Mutations in a nanobody designed against an MdcG domain-containing protein

The target was the phosphoribosyl-dephospho-CoA transferase MdcG C-terminal domain-containing protein from Synergistaceae.

Target sequence: MKLYKRHDMLDISFEGRARIFFDLMAKAESISMDVLKATILARYHNGYVPGIVRRGDISAYGEVNVGFVYPWRVSDSRLRIANIVYPNEILGVISPYILPYCEYQVESRCMAALKDVSLLLEAQKGHIGVIGSAALEIVTGYCYTDGNSDLDLIIQGQTLCDLTETYTVLAQIGQKHRVKIDAEVQLRNGYGIKADELFIGSQTLLGKSLCDVRLFNRENIIETLNSQEEFTWKLSQESQEKS

Starting nanobody, numbered sequentially along the chain: QVQLQESGGGLVQAGGSLRLSCAASGGTLRLVVMAWFRQAPGKAREFAAGIFVEGDYIDYEDSVKGRFTISRDNAKNTMYLQMNSLKPEDTAVYYCAALYSSRGGGLELNDFPFYWGKGTQVTVSS

In silico complex, binder last:
Amino acid sequence: MKLYKRHDMLDISFEGRARIFFDLMAKAESISMDVLKATILARYHNGYVPGIVRRGDISAYGEVNVGFVYPWRVSDSRLRIANIVYPNEILGVISPYILPYCEYQVESRCMAALKDVSLLLEAQKGHIGVIGSAALEIVTGYCYTDGNSDLDLIIQGQTLCDLTETYTVLAQIGQKHRVKIDAEVQLRNGYGIKADELFIGSQTLLGKSLCDVRLFNRENIIETLNSQEEFTWKLSQESQEKS
Amino acid sequence: QVQLQESGGGLVQAGGSLRLSCAASGGTLRLVVMAWFRQAPGKAREFAAGIFVEGDYIDYEDSVKGRFTISRDNAKNTMYLQMNSLKPEDTAVYYCAALYSSRGGGLELNDFPFYWGKGTQVTVSS
Repeated sequence: MKLYKRHDMLDISFEGRARIFFDLMAKAESISMDVLKATILARYHNGYVPGIVRRGDISAYGEVNVGFVYPWRVSDSRLRIANIVYPNEILGVISPYILPYCEYQVESRCMAALKDVSLLLEAQKGHIGVIGSAALEIVTGYCYTDGNSDLDLIIQGQTLCDLTETYTVLAQIGQKHRVKIDAEVQLRNGYGIKADELFIGSQTLLGKSLCDVRLFNRENIIETLNSQEEFTWKLSQESQEKS
Repeated sequence: QVQLQESGGGLVQAGGSLRLSCAASGGTLRLVVMAWFRQAPGKAREFAAGIFVEGDYIDYEDSVKGRFTISRDNAKNTMYLQMNSLKPEDTAVYYCAALYSSRGGGLELNDFPFYWGKGTQVTVSS
């Protein structure tokens, strides 16, 4: 059974996309035609919109909970759908930790900030990934970022010392480009926490996993960070770039 | 301009068969999906069967699987629904629906227009 992590981006087969399309047509009277059209449009573009692994109920038979975020807006929001995908519908996976070092166009302040992350934190290659709009823009080639976009990052395998240095550099990059940088720190216990909560001194922090959400005290988080050694050997084994 | 023409509806006794046709004319638009929906009296319109033109992926609503068969004549852009072992609960207006893409390769939602046919009545008597 293959395990996927939160924020992994899955390349879904045509058959999986068609199944999801007809499932939406059959099961929801209120599904807008724009949402239905969006599930097809990735089929007719060079880049496919990936299924982003998300938290959800545990399902039988190795099903994976995914979200799709489409570049088109209805009112003020991008079109989004959630569904499950089956193991045989998954053609590949792209880890967020390879994306800062891919080739991409730098056409927004958000993407310029990401480029600086890849350059100024090169020693942390494989420990710093990108998620959200910037990640989708890199993977799909669609325009997901604009002048108001935050840069959403994830960080793994850093001790508190390394993380403190990383956080300081990220603040400088955010100030330089006038971009809010929002970083989630992945703990070895399977929970992600917000870096800002850690560095403003909060004594209780919210952690999100694939299965649930819970509260941690600050001291336990610091202890967990300082025992991160086990993550460092996995970086070369996990990545697959979407072509 | 796209037009969808259903035919083949009518009155049939339970256990009987009907074959519905939907001819699609779209000029310069590329046909992407064709589907049959049905609406029973007093109920919402519901999906019955559909086909993606590319790859010939076909899907059916559970209540019609094994009894209904969707097919398409590529040369004529005509979709068929063969309905066998008909039951009184299959009584409904059957609508053809089609999703197209514009030939210019546009990627906006309006480049994928969706059309309904006028519907054809199917009545299954007990």

All structures were modelled, and every gain, loss or retention of binding was a computed result rather than a measurement.

1. F112G greatly reduced predicted binding relative to the starting design, which served as the first reference. Phe112, in CDR3, had rested against target Lys37, Ile40 and Leu41, and its backbone had formed a hydrogen bond with Lys37. With glycine there, the nanobody could not be placed reliably on the target. Removing the ring probably uncovered a hydrophobic stretch of helix, and the added flexibility may also have loosened the loop.

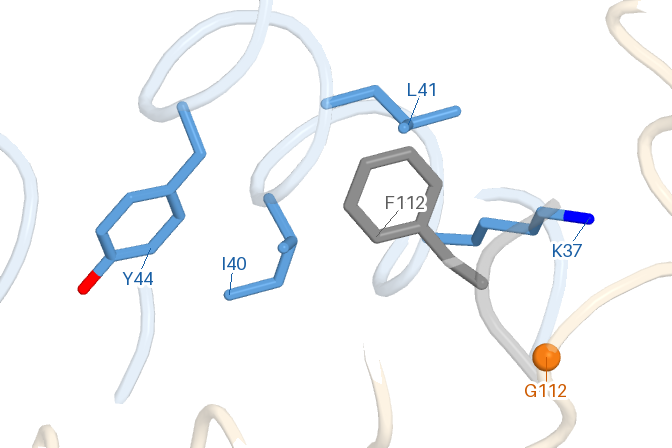
F112G beside target Lys37, Ile40, Leu41 and Tyr44, with the old side chain in gray, the new one in orange and target residues in blue. In every panel, a dashed line is a polar contact in that particular model; a bond that most other predictions lack is treated as absent in the text.

2. G50R was predicted to be very harmful. Gly50 of CDR2 had only grazed target Phe22, and the arginine variant yielded no dependable model of the complex. A long, charged side chain was probably hard to accommodate next to this aromatic part of the target, where burial would cost it its contact with water.

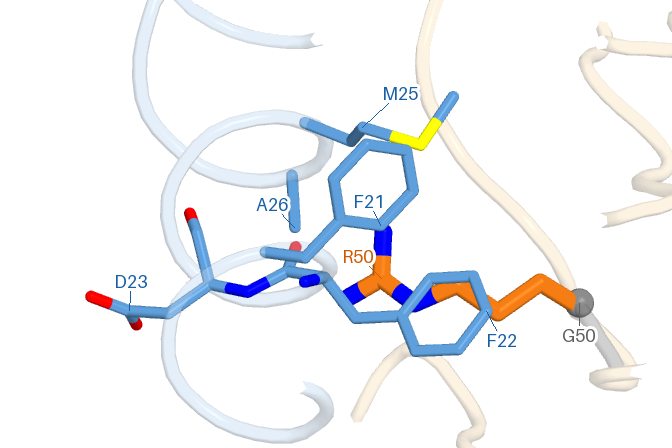
G50R, with the variant laid onto the earlier design's pose, near target Phe21, Phe22, Asp23, Met25 and Ala26.

3. L107M left predicted binding essentially unchanged. In CDR3, Leu107 had lain against target His45 and Tyr142, with a backbone hydrogen bond to Trp72. Methionine kept the His45 contact and reached target Leu41, but no longer engaged Tyr142 or Trp72. One flexible nonpolar side chain appeared to serve about as well as the other, and the reference kept leucine.

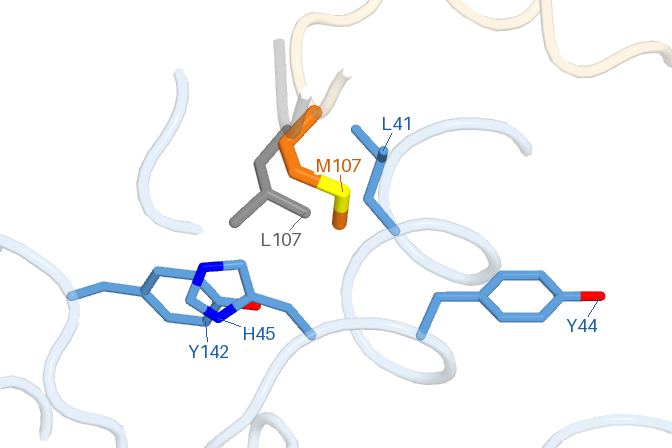
L107M with target Leu41, Tyr44, His45 and Tyr142.

4. With E54W, computed binding went down sharply. Glu54, in CDR2, had been in marginal contact with target Phe14, Arg43 and Tyr44, whereas the tryptophan variant had no well-defined binding position. The mutation removed a negative charge near Arg43 and introduced a large, rigid ring system. Either change could have been responsible.

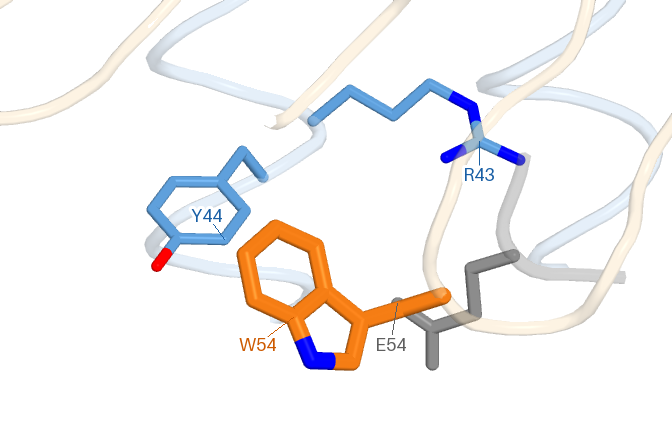
E54W next to target Arg43 and Tyr44.

5. F114W was predicted to be harmless, though it brought no benefit. The CDR3 residue Phe114 had contacted target Met25 and Met33, and tryptophan retained only Met25. Methionine side chains are pliable and pair well with aromatic rings, which may explain why the larger ring was tolerated. Phenylalanine was retained.

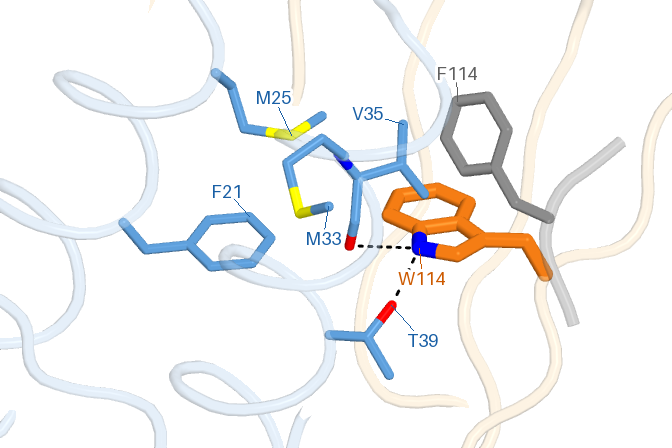
F114W among target Phe21, Met25, Met33, Val35 and Thr39.

6. N110S improved predicted binding. Neither asparagine nor serine at this CDR3 position made a lasting contact with the target, so the contacts did not explain the gain. An effect on the shape of the loop between nanobody Leu109 and Phe112 was possible but not shown. This variant became the reference.

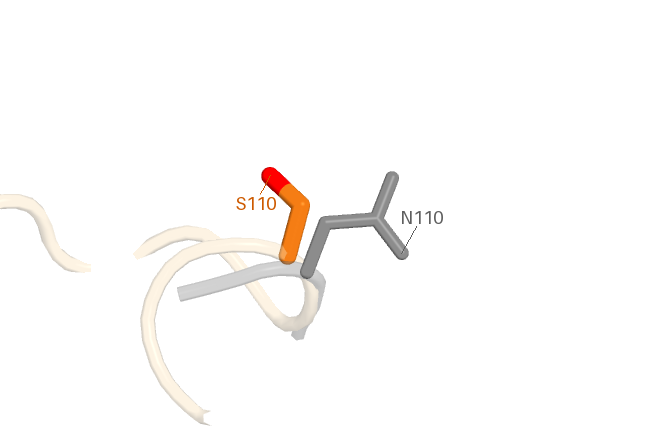
N110S, with no target residue close enough to be drawn.

7. Adding G55E gave a better predicted binder. Gly55 in CDR2 had merely brushed target Phe14, while glutamate lay against that ring and formed a salt bridge with target Arg43. Elsewhere, nanobody Ala35 gained a contact with target Phe22, and nanobody Val32, Phe47 and Phe52 lost theirs with target Tyr44, Ala26 and Ile40, respectively. Glutamate seemed well suited to this spot, since its methylene groups could cover an aromatic surface while its carboxylate met a positive charge. N110S+G55E was carried forward as the reference.

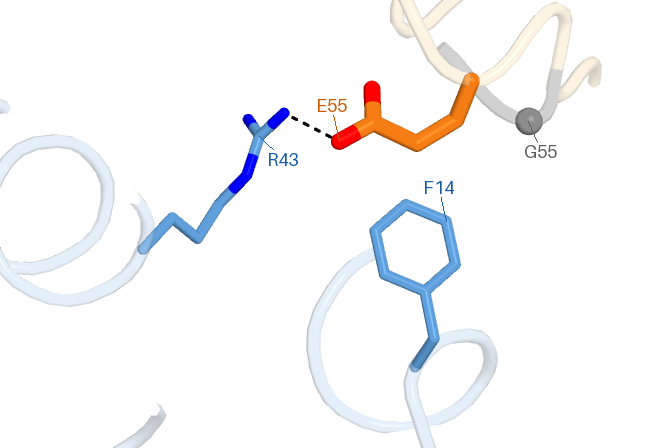
G55E with target Phe14 and Arg43.

8. Predicted binding fell steeply with A35R. Ala35, assigned to CDR1, had fitted against target Phe22 and Met25, and no credible complex was obtained once it became arginine. The small methyl group had occupied a close, nonpolar part of the interface, which probably offered neither room nor a charge partner for arginine.

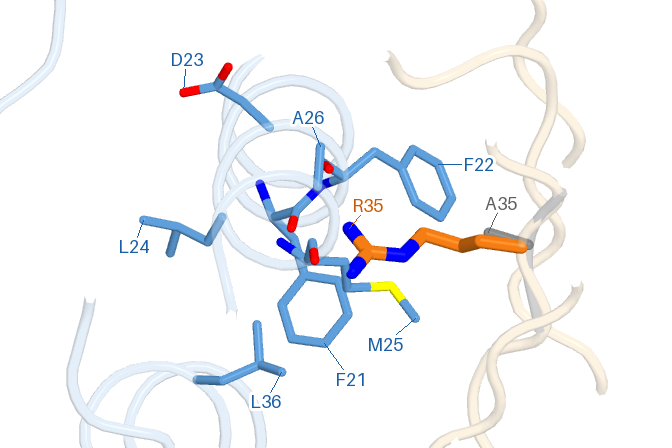
A35R, with the variant laid onto the earlier design's pose, near target Phe21, Phe22, Asp23, Leu24, Met25, Ala26 and Leu36.

9. F52Y produced a much poorer predicted binder. Phe52 of CDR2 had been nestled among target Phe14, Ala18, Phe21, Phe22 and Arg43. Although tyrosine adds only a hydroxyl group, the position of this variant on the target was left uncertain. The ring had probably been enclosed too tightly to accept the extra atom, or to give a polar group a hydrogen-bonding partner.

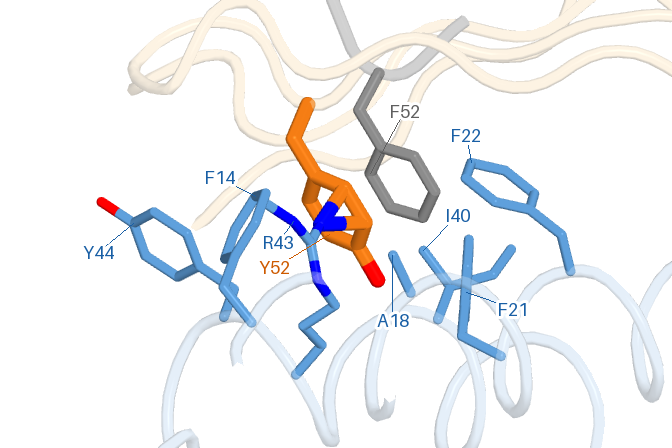
F52Y surrounded by target Phe14, Ala18, Phe21, Phe22, Ile40, Arg43 and Tyr44.

10. G106S had no appreciable effect on computed binding. Gly106, in CDR3, had been at the edge of contact with target Leu41, Tyr44 and His45. Serine made no persistent contact, and nanobody Leu109 moved away from target Asp34. These peripheral interactions apparently contributed little, and the mutation was not kept.

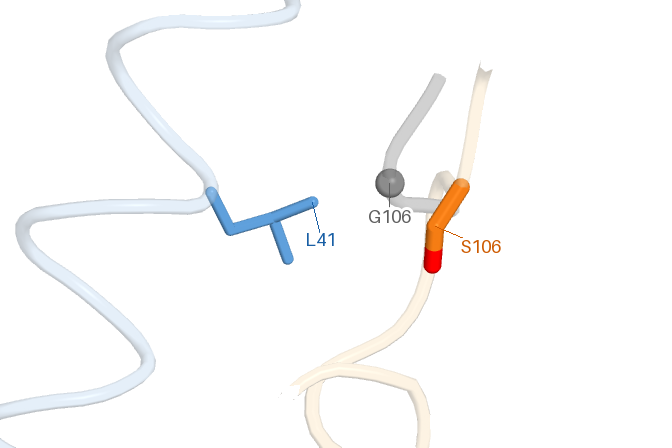
G106S near target Leu41.

11. Predicted binding was also unchanged by L107N. In the current reference, Leu107 had only light contact with target Leu41 and His45, and asparagine replaced this with a hydrogen bond to His45. Together with the methionine variant, this suggested a partly exposed position where polar and nonpolar side chains were similarly acceptable. Leucine again stayed.

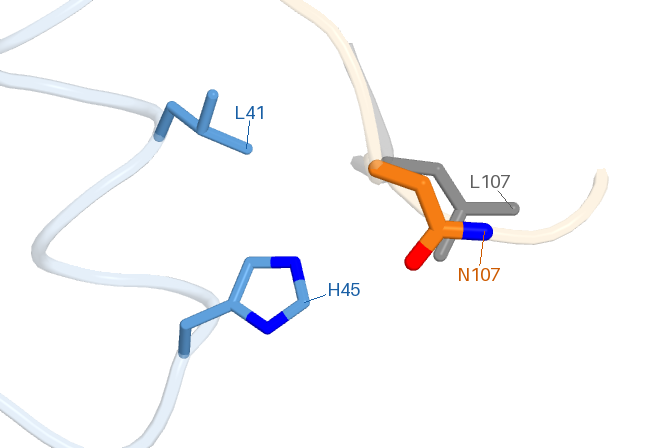
L107N with target Leu41 and His45.

12. G50I was predicted to be neutral. Where Gly50 had skimmed target Phe22, isoleucine pressed against target Phe21 and Ile40, and the nanobody shifted on the target. Nanobody Val33 traded target Phe21 and Phe22 for Ile40, a partner that nanobody Val32 lost. In the framework, Phe37 reached target Ala28, and Arg45 formed a backbone hydrogen bond with target Glu29. Unlike arginine at position 50, isoleucine matched the hydrophobic surroundings, but its new contacts seemed only to offset those it displaced. The reference kept glycine.

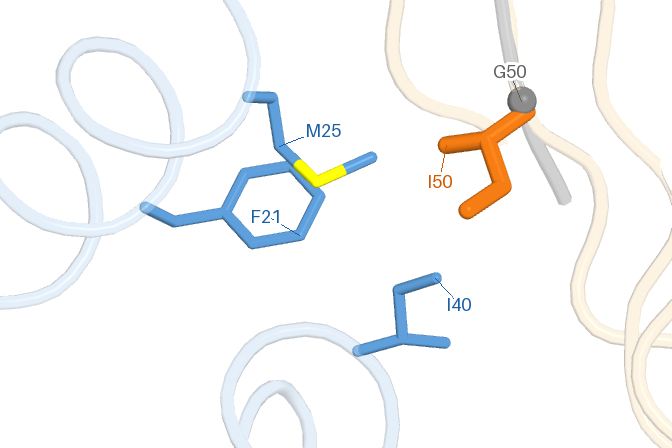
G50I, with the old binder laid onto the new pose, beside target Phe21, Met25 and Ile40.

13. Computed binding went up with S101R. Ser101 of CDR3 had no stable contact with the target, and arginine made only a glancing one with target Tyr44. Nanobody Leu107, however, now settled against target Tyr44 and His45. Arginine can interact favorably with aromatic rings, but so light a contact left the cause uncertain, and the benefit may have come from repositioning the loop. N110S+G55E+S101R became the reference.

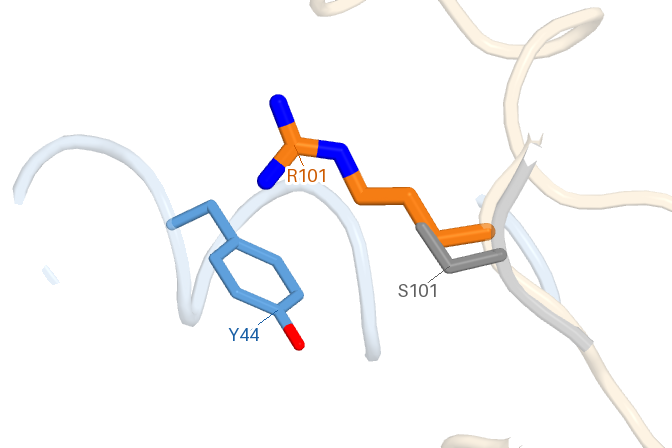
S101R next to target Tyr44.

14. L99F reduced predicted binding. Leu99 in CDR3 had contacted target Leu36 and Ile40, and phenylalanine kept both while extending to target Phe21, Met25, Met33 and Lys37. Nanobody Phe47 also gained target Met25 and Ala26, and nanobody Tyr57 gained target Phe22. However, the salt bridge between nanobody Glu54 and target Arg43 was lost, as were the contacts of nanobody Ala35 with target Phe22 and nanobody Phe37 with target Ala26. The larger ring may have wedged the surfaces into a less favorable fit despite its wider reach. Leucine was retained.

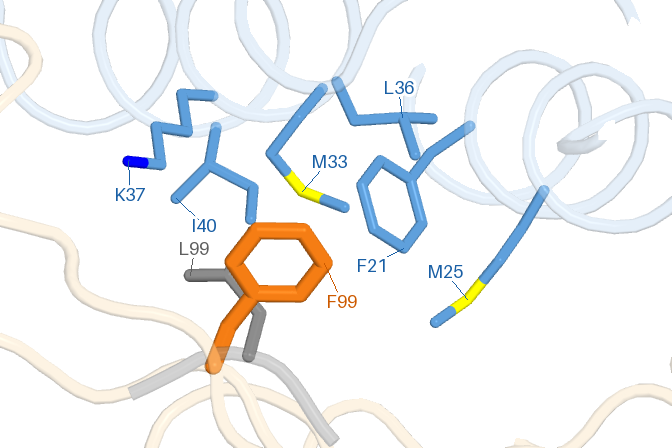
L99F among target Phe21, Met25, Met33, Leu36, Lys37 and Ile40.

15. G104V was predicted to be harmful and was not adopted. This CDR3 position had no consistent contact with the target as either glycine or valine, so the interface offered no direct explanation. Glycine can adopt backbone angles that are unfavorable for a branched residue such as valine, and the loop may have relied on that freedom.

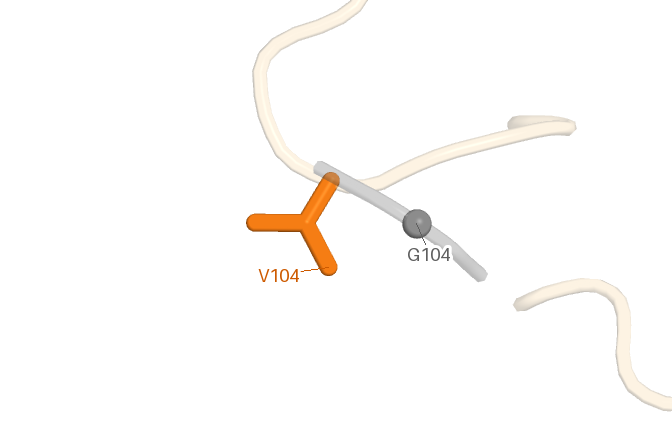
G104V, with the old binder laid onto the new pose and no target residue close enough to be drawn.

16. With G106I, predicted binding stayed about the same. Neither Gly106 nor its replacement held a contact with the target, although nanobody Leu107 lost target His45 and the framework residue Trp116 lost target Met25. Position 106 had thus accepted both a small polar and a branched hydrophobic side chain, consistent with a location outside the core of the interface. The reference was not replaced.

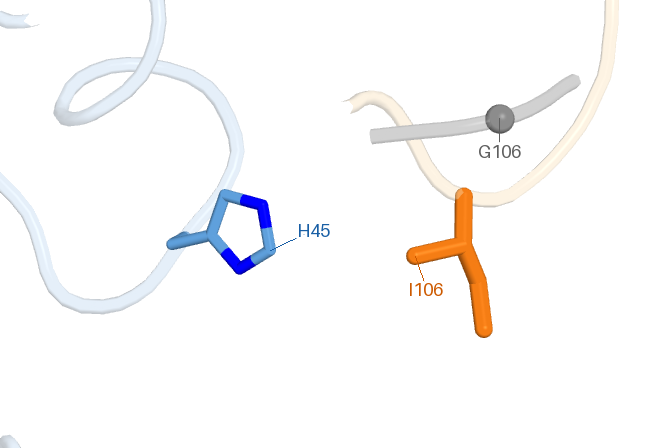
G106I near target His45.

17. G50S made the nanobody a poorer predicted binder. The faint contact of Gly50 with target Phe22 gave way to an equally faint one between serine and target Phe21, and the binding position shifted. Nanobody Val33 again exchanged target Phe21 and Phe22 for Ile40, and nanobody Ala35 lost target Phe22. Framework residues Phe37 and Arg45 gained contacts with target Ala28 and Glu29, respectively. Serine appeared to displace the nanobody much as isoleucine had, but without supplying hydrophobic contact in return. Its polarity, like the charge of arginine, probably suited this site poorly, and glycine was kept.

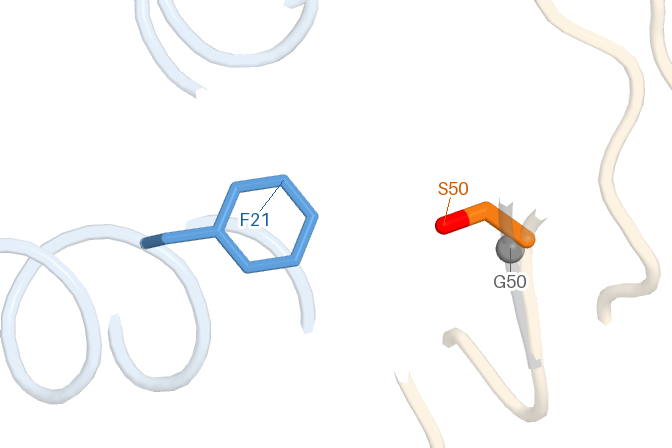
G50S, with the old binder laid onto the new pose, beside target Phe21.

The best design overall was N110S+G55E+S101R. Its predicted binding was greatly improved over that of the starting nanobody, and its interface was modelled with confidence.

Final sequence: QVQLQESGGGLVQAGGSLRLSCAASGGTLRLVVMAWFRQAPGKAREFAAGIFVEEDYIDYEDSVKGRFTISRDNAKNTMYLQMNSLKPEDTAVYYCAALYRSRGGGLELSDFPFYWGKGTQVTVSS

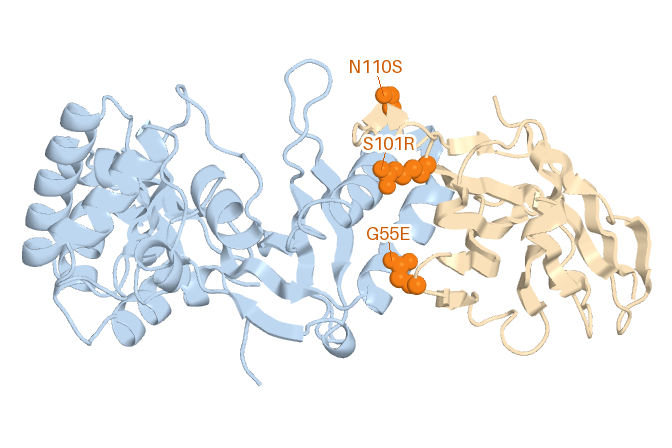
The whole final complex, with the target in pale blue, the nanobody in pale orange and the side chains that differ from the start as orange spheres.

Taken together, the predictions favored a binder that closely covered the target's largely hydrophobic helical surface, running from Phe14 through Phe21, Phe22 and Met25 to Ile40, Leu41 and Tyr44. In the nanobody, this meant phenylalanine at position 52 against target Phe14, Ala18, Phe21 and Phe22, and phenylalanine at 112 against target Lys37, Ile40, Leu41 and Tyr44. Leucine was preferred to phenylalanine at 99, and either phenylalanine or tryptophan served at 114, beside target Met25. Alanine suited position 35, and glycine or the nonpolar isoleucine suited position 50. Nanobody Val32, Val33, Phe37, Phe47, Tyr57, Leu109 and Trp116 added to this surface, although their importance was not tested by mutation.

Beside the hydrophobic patch, the predictions favored acidic residues facing target Arg43, which formed salt bridges with both Glu54 and Glu55 of the final nanobody. In CDR3 they favored Arg101, Ser110 and Gly104, possibly through loop shape, while positions 106 and 107 tolerated the substitutions tried. The changes to avoid, by the same predictions, were charged or polar groups in the hydrophobic center (arginine at 35 or 50, serine at 50, tyrosine at 52), large rings at 54 or 99, valine at 104 and removal of the ring at 112.